Substitutions in a minibinder against an addiction module antidote protein

A helical tyrosine, offering both an aromatic ring and a hydrogen-bonding hydroxyl, marked the binding site on the addiction module antidote protein from Pseudomonadota. Phenylalanines, alanines and several glutamates shared the surface with it. All structures and binding outcomes described here were predicted by computer modelling, and none was measured experimentally.

Target sequence: MAKVELIPFDPAEELDTPEGIAEFLAAAFETGDSAYIVHAIGVAAKAKGMTDIAEKTGLNRQSLYRAFSEKGNPQLDTVIKVLSAFGVDLSAKLHQPENHHDSHPA

Starting minibinder, 73 residues: SKKEEALEYLEEEVAEFLAKIEKSDNPKKPALLLAVKTAGEFAERKIENGDLTEEEMEKILKAMDIMGEKAEQ

Co-folded model of the target and the binder:
């Protein structure tokens, strides 16, 4: 069976709608990993167009790139503004317990 | 090397989650595929830089598992 490869992708084509962005980010939020969550928001922002997001949030483009860079740690207010620019709200979800991953007897 | 082993493991896990999502009929499949690819790229970059901890790897793989489960719902 051929393996599925990691291939280059164009996030802009997949993140065209608020619904797509919301689903993408909801999965990121469930990880509880702040670095990945910040990165995921940055991916969505780049896909929408950093100039457009900057206008909607009142931040300049370079500040946005810096805030959502690999070492960025944006203020929550910044995160909420960027989410609003996507047409997406911040919400909370009950934490789900870990699933079983044990091997099964044949 | 340890970096190469981690990258190979990551690639295998990403492929597994992508295949699971690809088989689904979920209308959000494109977003879920992107989420797995994005998480994989993030982890790959962190491994290359020597910045990925076991805890962080676990969180990223959990994200992919969640995305795969969402595709089945």
């Amino acid at each position: 069976m051929a393996k599925v490869e990691l291939i280059p992708f164009d996030p802009a084509e997949e993140l065209d709608t608020p619904e797509g962005i919301a689903e993408f980010l909801a999965a990121a939020f469930e990880t509880g990993d702040s670095a990945y969550i910040v990165h995921a928001i940055g991916v969505a922002a780049k896909a929408k167009g950093m100039t457009d997001i900057a206008e909607k949030t009142g931040l300049n483009r370079q500040s946005l790139y810096r805030a959502f860079s690999e070492k960025g740690n944006p203020q929550l207010d910044t995160v909420i503004k960027v989410l609003s620019a996507f047409g997406v709200d911040l919400s909370a979800k009950l934490h789900q317990p870990e699933n079983h991953h044990d091997s099964h007897p044949a | 090397s340890k970096k190469e082993e981690a990258l190979e493991y990551l690639e295998e896990e990403v492929a597994e989650f992508l295949a699971k999502i690809e088989k689904s009929d979920n209308p959000k499949k494109p977003a879920l595929l992107l989420a797995v690819k994005t998480a994989g790229e993030f982890a790959e970059r962190k491994i290359e830089n020597g910045d990925l901890t076991e805890e962080e790897m676990e969180k990223i793989l959990k994200a992919m598992d969640i995305m795969g489960e969402k595709a089945e719902q």

The binder had three helices, and the second supplied most of the starting interface. Its Leu34 lay among target Phe9, Pro11, Glu14, Leu15 and Phe24, while its Ala35, Thr38, Ala39 and Phe42 gathered around the target's tyrosine, Tyr36. Binder Lys28, Ala31 and Leu32 met target Glu23, and the third helix ran past target Ala27, Glu30, Thr31 and Asp33. Each candidate was made from the best design so far, called the template, and compared with it.

K28L, in the loop before the second helix, likely gave a better binder than the starting design. Binder Lys28 had formed a salt bridge with target Glu23. Leucine gave up that bridge but rested against both Glu19 and Glu23 of the target. Exposed salt bridges often contribute little, and covering the methylene groups of these glutamates may have been worth more. This candidate became the template.

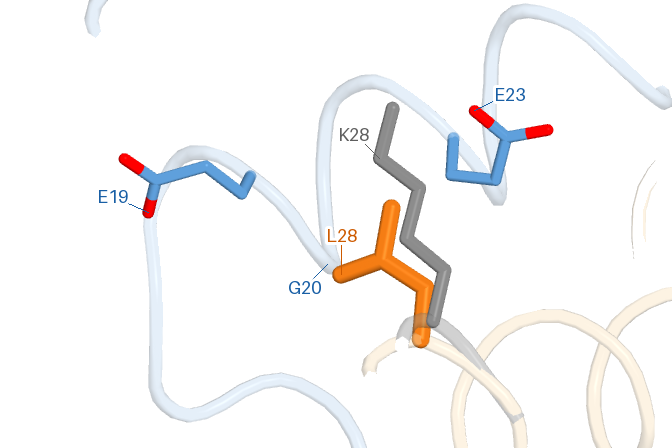
K28L is shown with the old side chain in gray, the new one in orange, and target Glu19, Gly20 and Glu23 in blue. Each close-up shows one of several predicted models, with close polar atoms joined by dashes; the text counts only contacts that most of the models share.

L34H was a large loss for predicted binding. Binder Leu34 had occupied the mostly nonpolar patch around target Phe9, Pro11, Leu15 and Phe24. With histidine there, the binder could not be placed reliably on the target, so no new contacts could be read. The cost of burying a polar imidazole ring was a plausible cause.

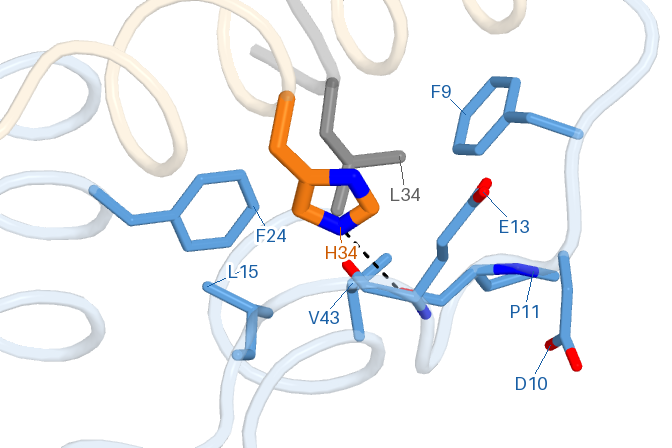
L34H is shown among target Phe9, Pro11, Leu15 and Phe24.

With A31M/F42I in place, modelled binding was far weaker than for the template. On the binder's second helix, Ala31 had sat against target Gly20 and Glu23, and Phe42 against target Ala35, Tyr36 and His39. The candidate yielded no trustworthy bound structure. Methionine may have crowded one site, or isoleucine may have covered the other poorly, but the effects could not be separated.

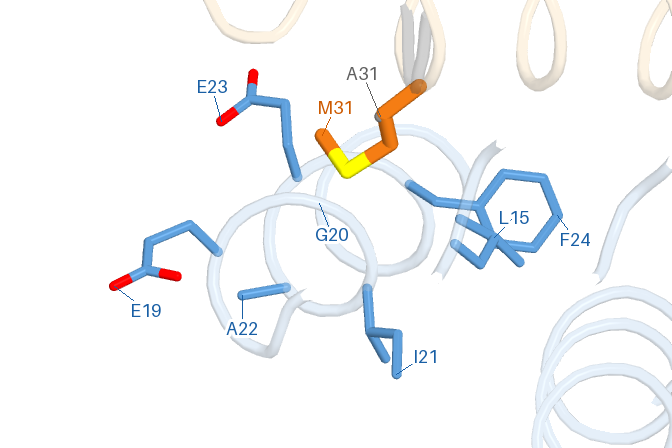
A31M is shown near target Gly20, Glu23 and Phe24, with the variant laid onto the template's pose.

Versus the template, the L18M/E22A variant was probably an equally good binder. Both positions lay in the first helix, and neither held a consistent contact with the target before or after substitution. The binder shifted and its Leu34 lost contact with target Glu14, at no evident cost. The template was kept.

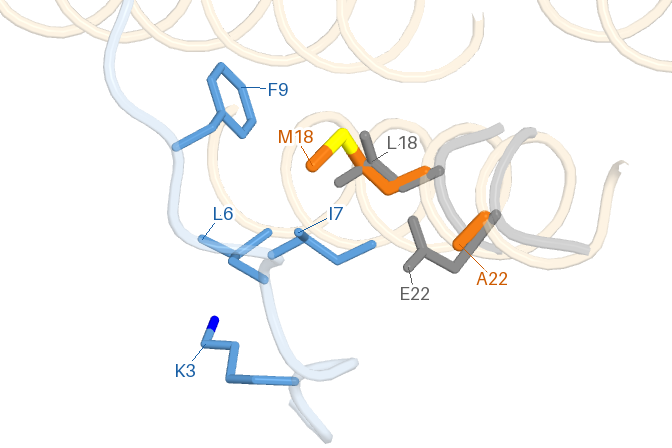
L18M/E22A is shown with target Lys3, Leu6, Ile7 and Phe9.

A31Y/K62T likely produced a poorer binder than the template. Binder Tyr31 kept alanine's contacts with target Gly20 and Glu23 and reached Glu14, but neighbouring binder Leu32 came away from Glu23. In the third helix, position 62 merely exchanged a glancing contact with target His95 for one with Glu98. Crowding by the tyrosine was a reasonable inference, although the threonine could not be excluded.

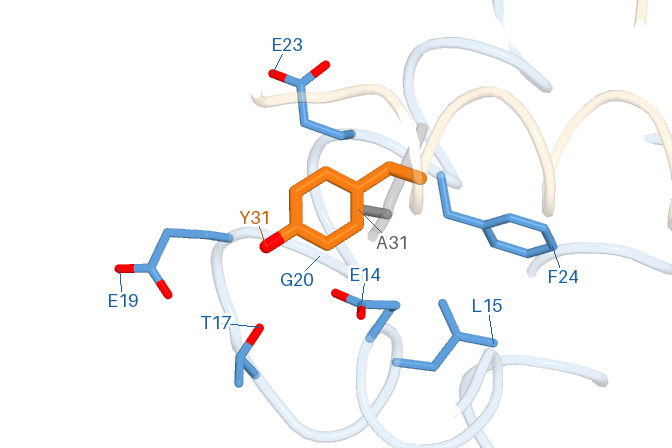
A31Y is shown beside target Glu14, Gly20 and Glu23.

L28F/K37N was predicted to be binding-neutral. Binder Phe28 met target Glu19 and Glu23, as leucine had. In the second helix, Lys37 had lain against target Ile7 and Phe9, whereas the shorter asparagine only grazed Phe9. The binder moved, bringing its Ala35 onto target Phe24 and its Leu34 off target Glu14. Neither substitution was retained.

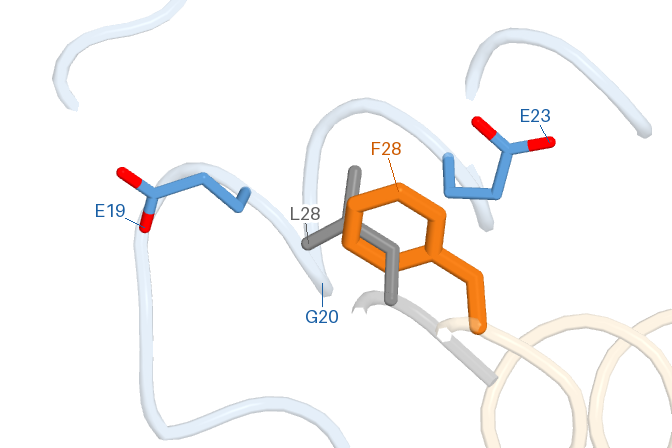
L28F is shown beside target Glu19, Gly20 and Glu23.

With L28V in place, computed binding was about the same as for the template. The smaller valine still reached target Glu19 and Glu23, which suggested that nonpolar character mattered more than size at this loop position. Leucine stayed in the template.

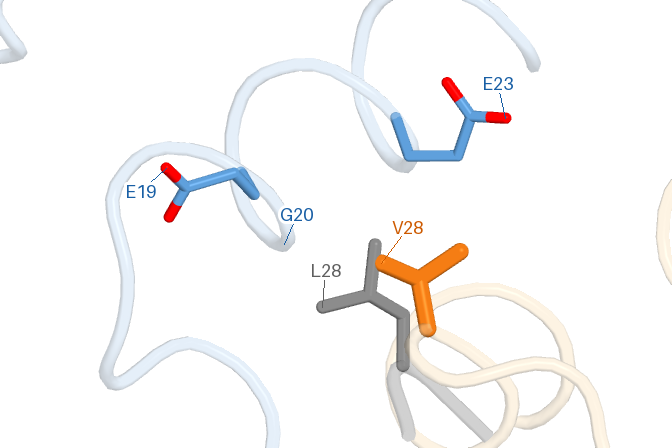
L28V is shown with target Glu19, Gly20 and Glu23.

Compared with the template, the E22Y variant probably bound equally well. Neither glutamate nor tyrosine at this first-helix position made lasting contact with the target, so the added ring apparently had nothing to rest on. The substitution was set aside.

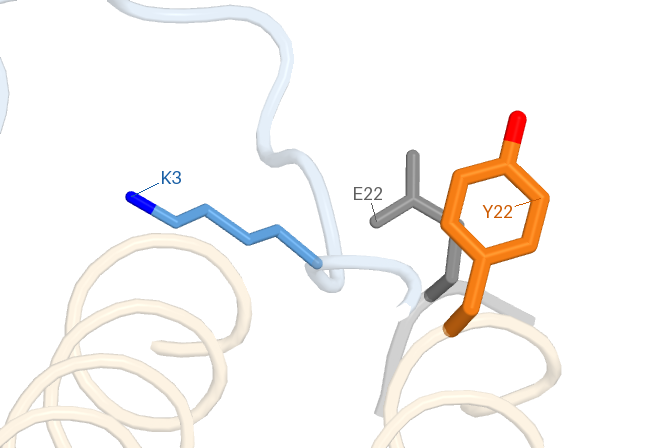
E22Y is shown with target Lys3.

P30W/M67L in the binder likely weakened binding relative to the template. At the start of the second helix, tryptophan turned proline's marginal contact with target Glu14 into a fuller one. In the third helix, leucine met target Ala27 as methionine had. Binder Ala35 gained a backbone hydrogen bond to target Tyr36 and binder Lys37 reached target Leu6, while binder Leu34 lost target Glu14. These changes, mostly gains, did not explain the result or identify the substitution responsible.

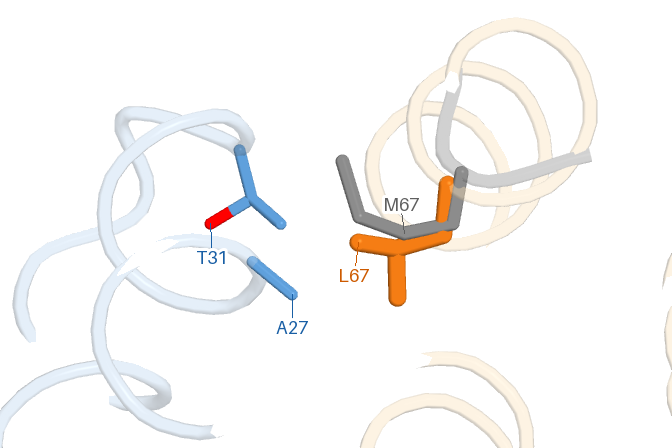
M67L is shown near target Ala27 and Thr31, with the old binder laid onto the new pose.

T38I was a predicted loss for binding. Binder Thr38, in the middle of the second helix, had fitted against target Phe24 and Tyr36. Isoleucine kept both and also reached target Val43, so lost contact was not the explanation. The larger side chain may have fitted less comfortably by the aromatic rings, or the threonine hydroxyl may have been useful.

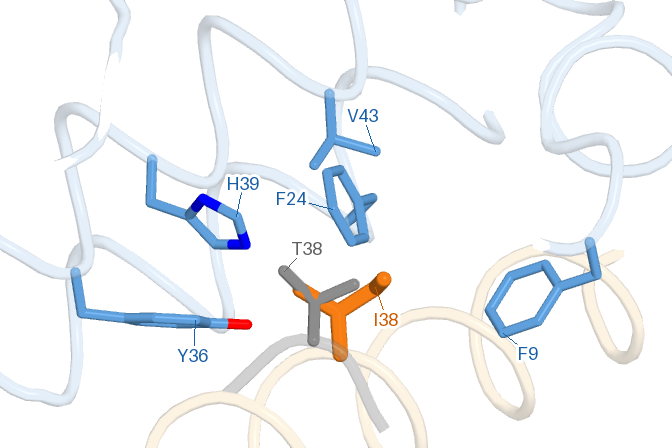
T38I is shown among target Phe24, Tyr36 and Val43.

With K70R in place, binding was expected to be about as strong as for the template. Lys70, near the end of the binder's third helix, had formed a salt bridge with target Glu23. Arginine paired with target Glu30 instead and touched Ala26, but also approached the positive charge of target Lys93. Trading one bridge for another seemed to bring no net benefit, and the template was unchanged.

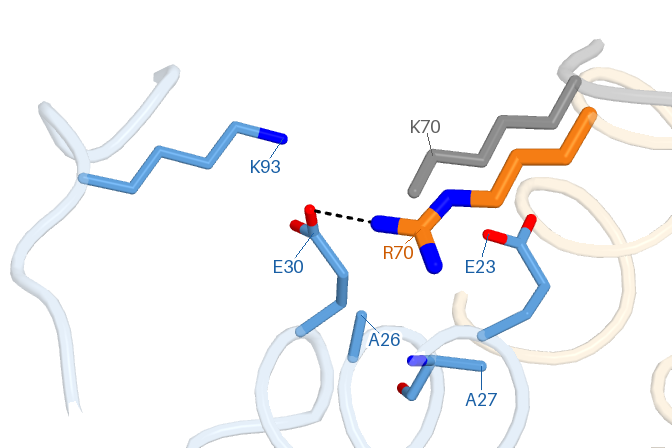
K70R is shown with target Glu23, Ala26, Glu30 and Lys93.

Against the template, the E58K variant was probably no stronger and no weaker. The substitution reversed a charge on the third helix, but neither side chain engaged the target steadily, which may explain the indifference. It was not carried forward.

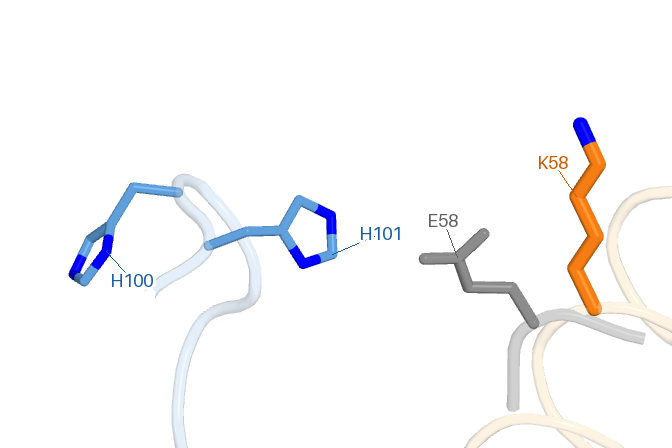
E58K is shown with target His100 and His101.

R45F/K59H likely made the binder poorer than the template. Arg45 in the second helix had brushed target His39 and Glu70, and phenylalanine settled against Glu70. Lys59 in the third helix had skimmed target Thr31 and Gly32, and histidine skimmed only Thr31. The binder shifted, its Ala35 gaining target Phe24 and its Ala63 losing target Thr31. Removing positive charge near an acidic surface may have hurt, though neither substitution was tested alone.

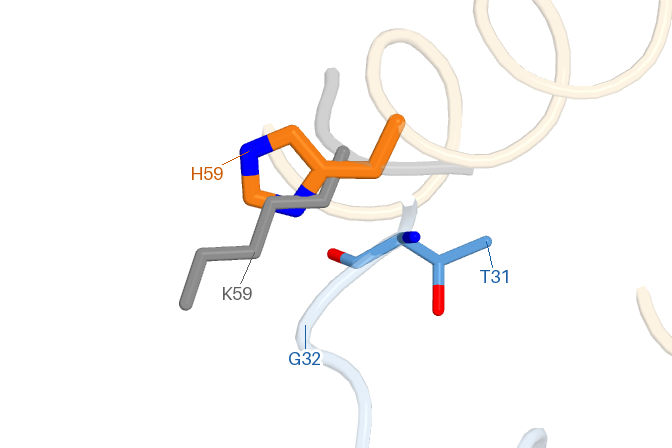
K59H is shown beside target Thr31 and Gly32.

K37R/F42W was a gain for modelled binding. Binder Trp42 lay on target Ala35, Tyr36 and His39, as phenylalanine had. Binder Arg37 only lightly touched target Phe9, where lysine had rested on both Ile7 and Phe9, and binder Leu34 lost target Glu14. Broader coverage by the indole ring was a plausible explanation, but the credit belonged to the pair. Both substitutions entered the template.

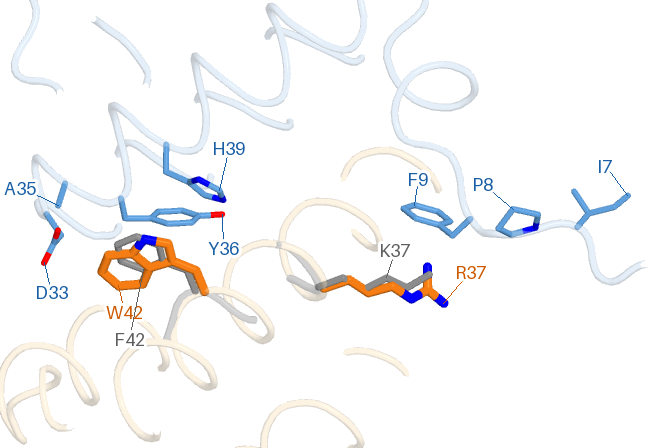
K37R/F42W is shown with target Ile7, Phe9, Ala35, Tyr36 and His39.

With A31P/R45Q in place, predicted binding was about level with the new template. Proline sat on target Gly20 as alanine had, while glutamine gave up arginine's faint contacts with target His39 and Glu70. The binder shifted and its Ala35 met target Phe24. Proline is compact and often tolerated in the first turn of a helix, which may have let it fit here. The pair was not adopted.

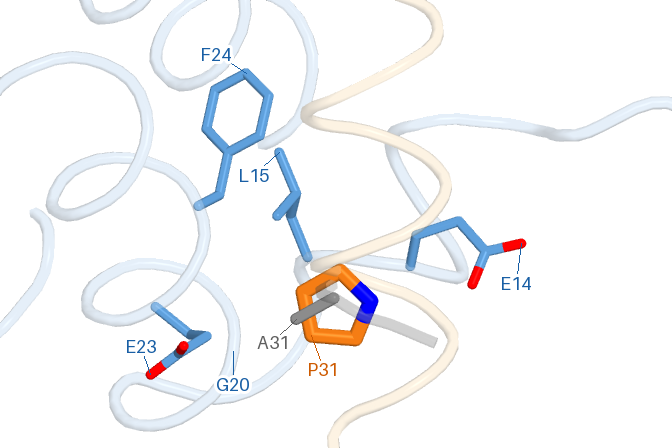
A31P is shown near target Gly20, Glu23 and Phe24.

Versus the template, the L32M variant was probably the stronger binder. Methionine lay against target Glu23, as leucine had, and the new contacts appeared elsewhere: binder Ala35 against target Phe24, and binder Lys70 against target Glu23. The flexible, unbranched side chain may have allowed the second and third helices to seat more closely. This candidate became the template.

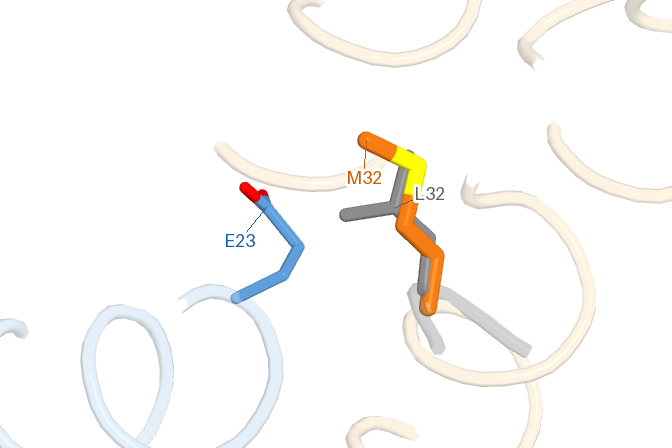
L32M is shown beside target Glu23.

I66R left the binder likely on par with the template. Ile66 in the third helix had made only slight contact with target Glu30, and arginine formed a salt bridge with it. The cost of drawing both charges away from water may have cancelled their attraction. The template stayed as it was.

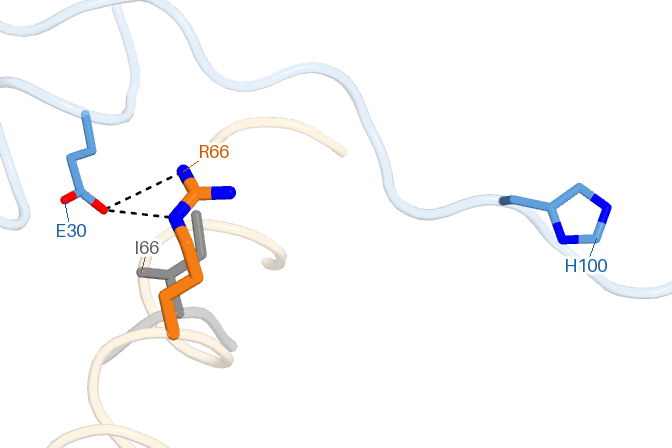
I66R is shown with target Glu30 and His100.

I66R/K70R was a predicted gain for binding. Binder Arg66 now lay against target Gln96, while binder Arg70 bridged both Glu23 and Glu30 of the target, where lysine had bridged only Glu23. Binder Met67 lost its contact with target Ala27. Each substitution had been neutral alone, although K70R had been tried on an earlier template. The arginines therefore seemed to cooperate, perhaps by taking separate partners, and both were carried forward.

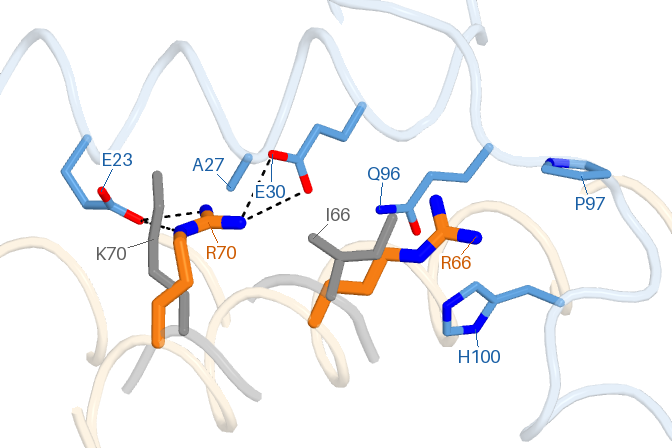
I66R/K70R is shown with target Glu23, Glu30 and Gln96.

With L34A in place, computed binding was about the same as for the template. Binder Leu34 had contacted target Pro11, Glu14, Leu15 and Phe24. Alanine kept Glu14 and Phe24 and met target Phe9, while binder Arg70 drew near the like charge of target Lys93. This tolerance suggested that histidine had earlier fared badly through its polarity or shape, more than through the absence of leucine, although the templates differed. Leucine was retained.

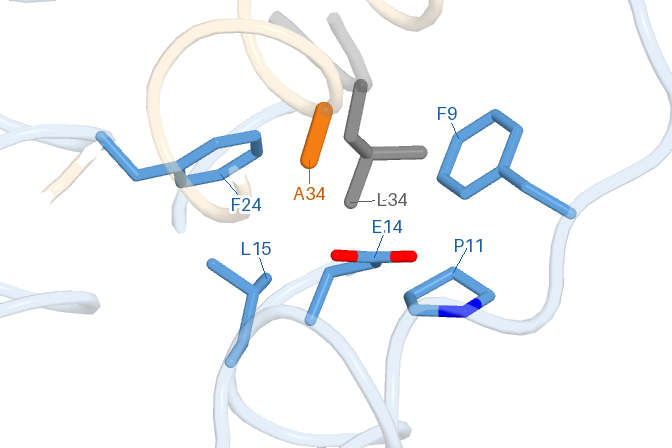
L34A is shown among target Phe9, Pro11, Glu14, Leu15 and Phe24.

The best design overall carried K28L/L32M/K37R/F42W/I66R/K70R. It was predicted to bind far better than the starting design, and its interface was modelled with confidence.

Final sequence: SKKEEALEYLEEEVAEFLAKIEKSDNPLKPAMLLAVRTAGEWAERKIENGDLTEEEMEKILKAMDRMGERAEQ

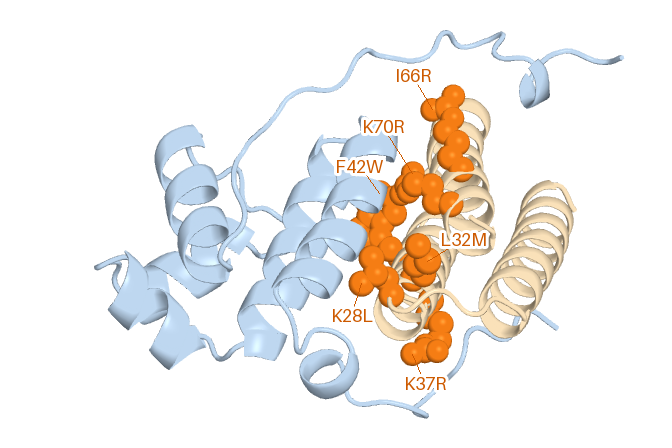
The whole final complex is shown with the target in pale blue, the binder in pale orange, and the side chains that differ from the start as orange spheres.

The predictions favored a binder whose second helix presented a largely nonpolar face to target Phe24 and Tyr36. On that face, the best design kept alanines at 35 and 39, threonine at 38 and a broad aromatic ring at 42. Tryptophan there arrived together with binder Arg37, which formed a salt bridge with target Glu14 in the final model. Binder position 34 accepted leucine or alanine, and position 31, opposite target Gly20, appeared to suit a compact residue.

Around the target's glutamates, the predictions favored two kinds of chemistry. Nonpolar side chains did well alongside target Glu19 and Glu23, with some freedom of size at binder position 28 and methionine preferred to leucine at 32. On the third helix, arginines at 66 and 70 did best together, reaching target Gln96, Glu23 and Glu30. Changes at binder positions without steady contact offered nothing. The clearest things to avoid were histidine at 34 and isoleucine at 38. On the less certain evidence of paired substitutions, the predictions also disfavored bulky residues at 31, loss of the ring at 42, and the combinations P30W/M67L and R45F/K59H.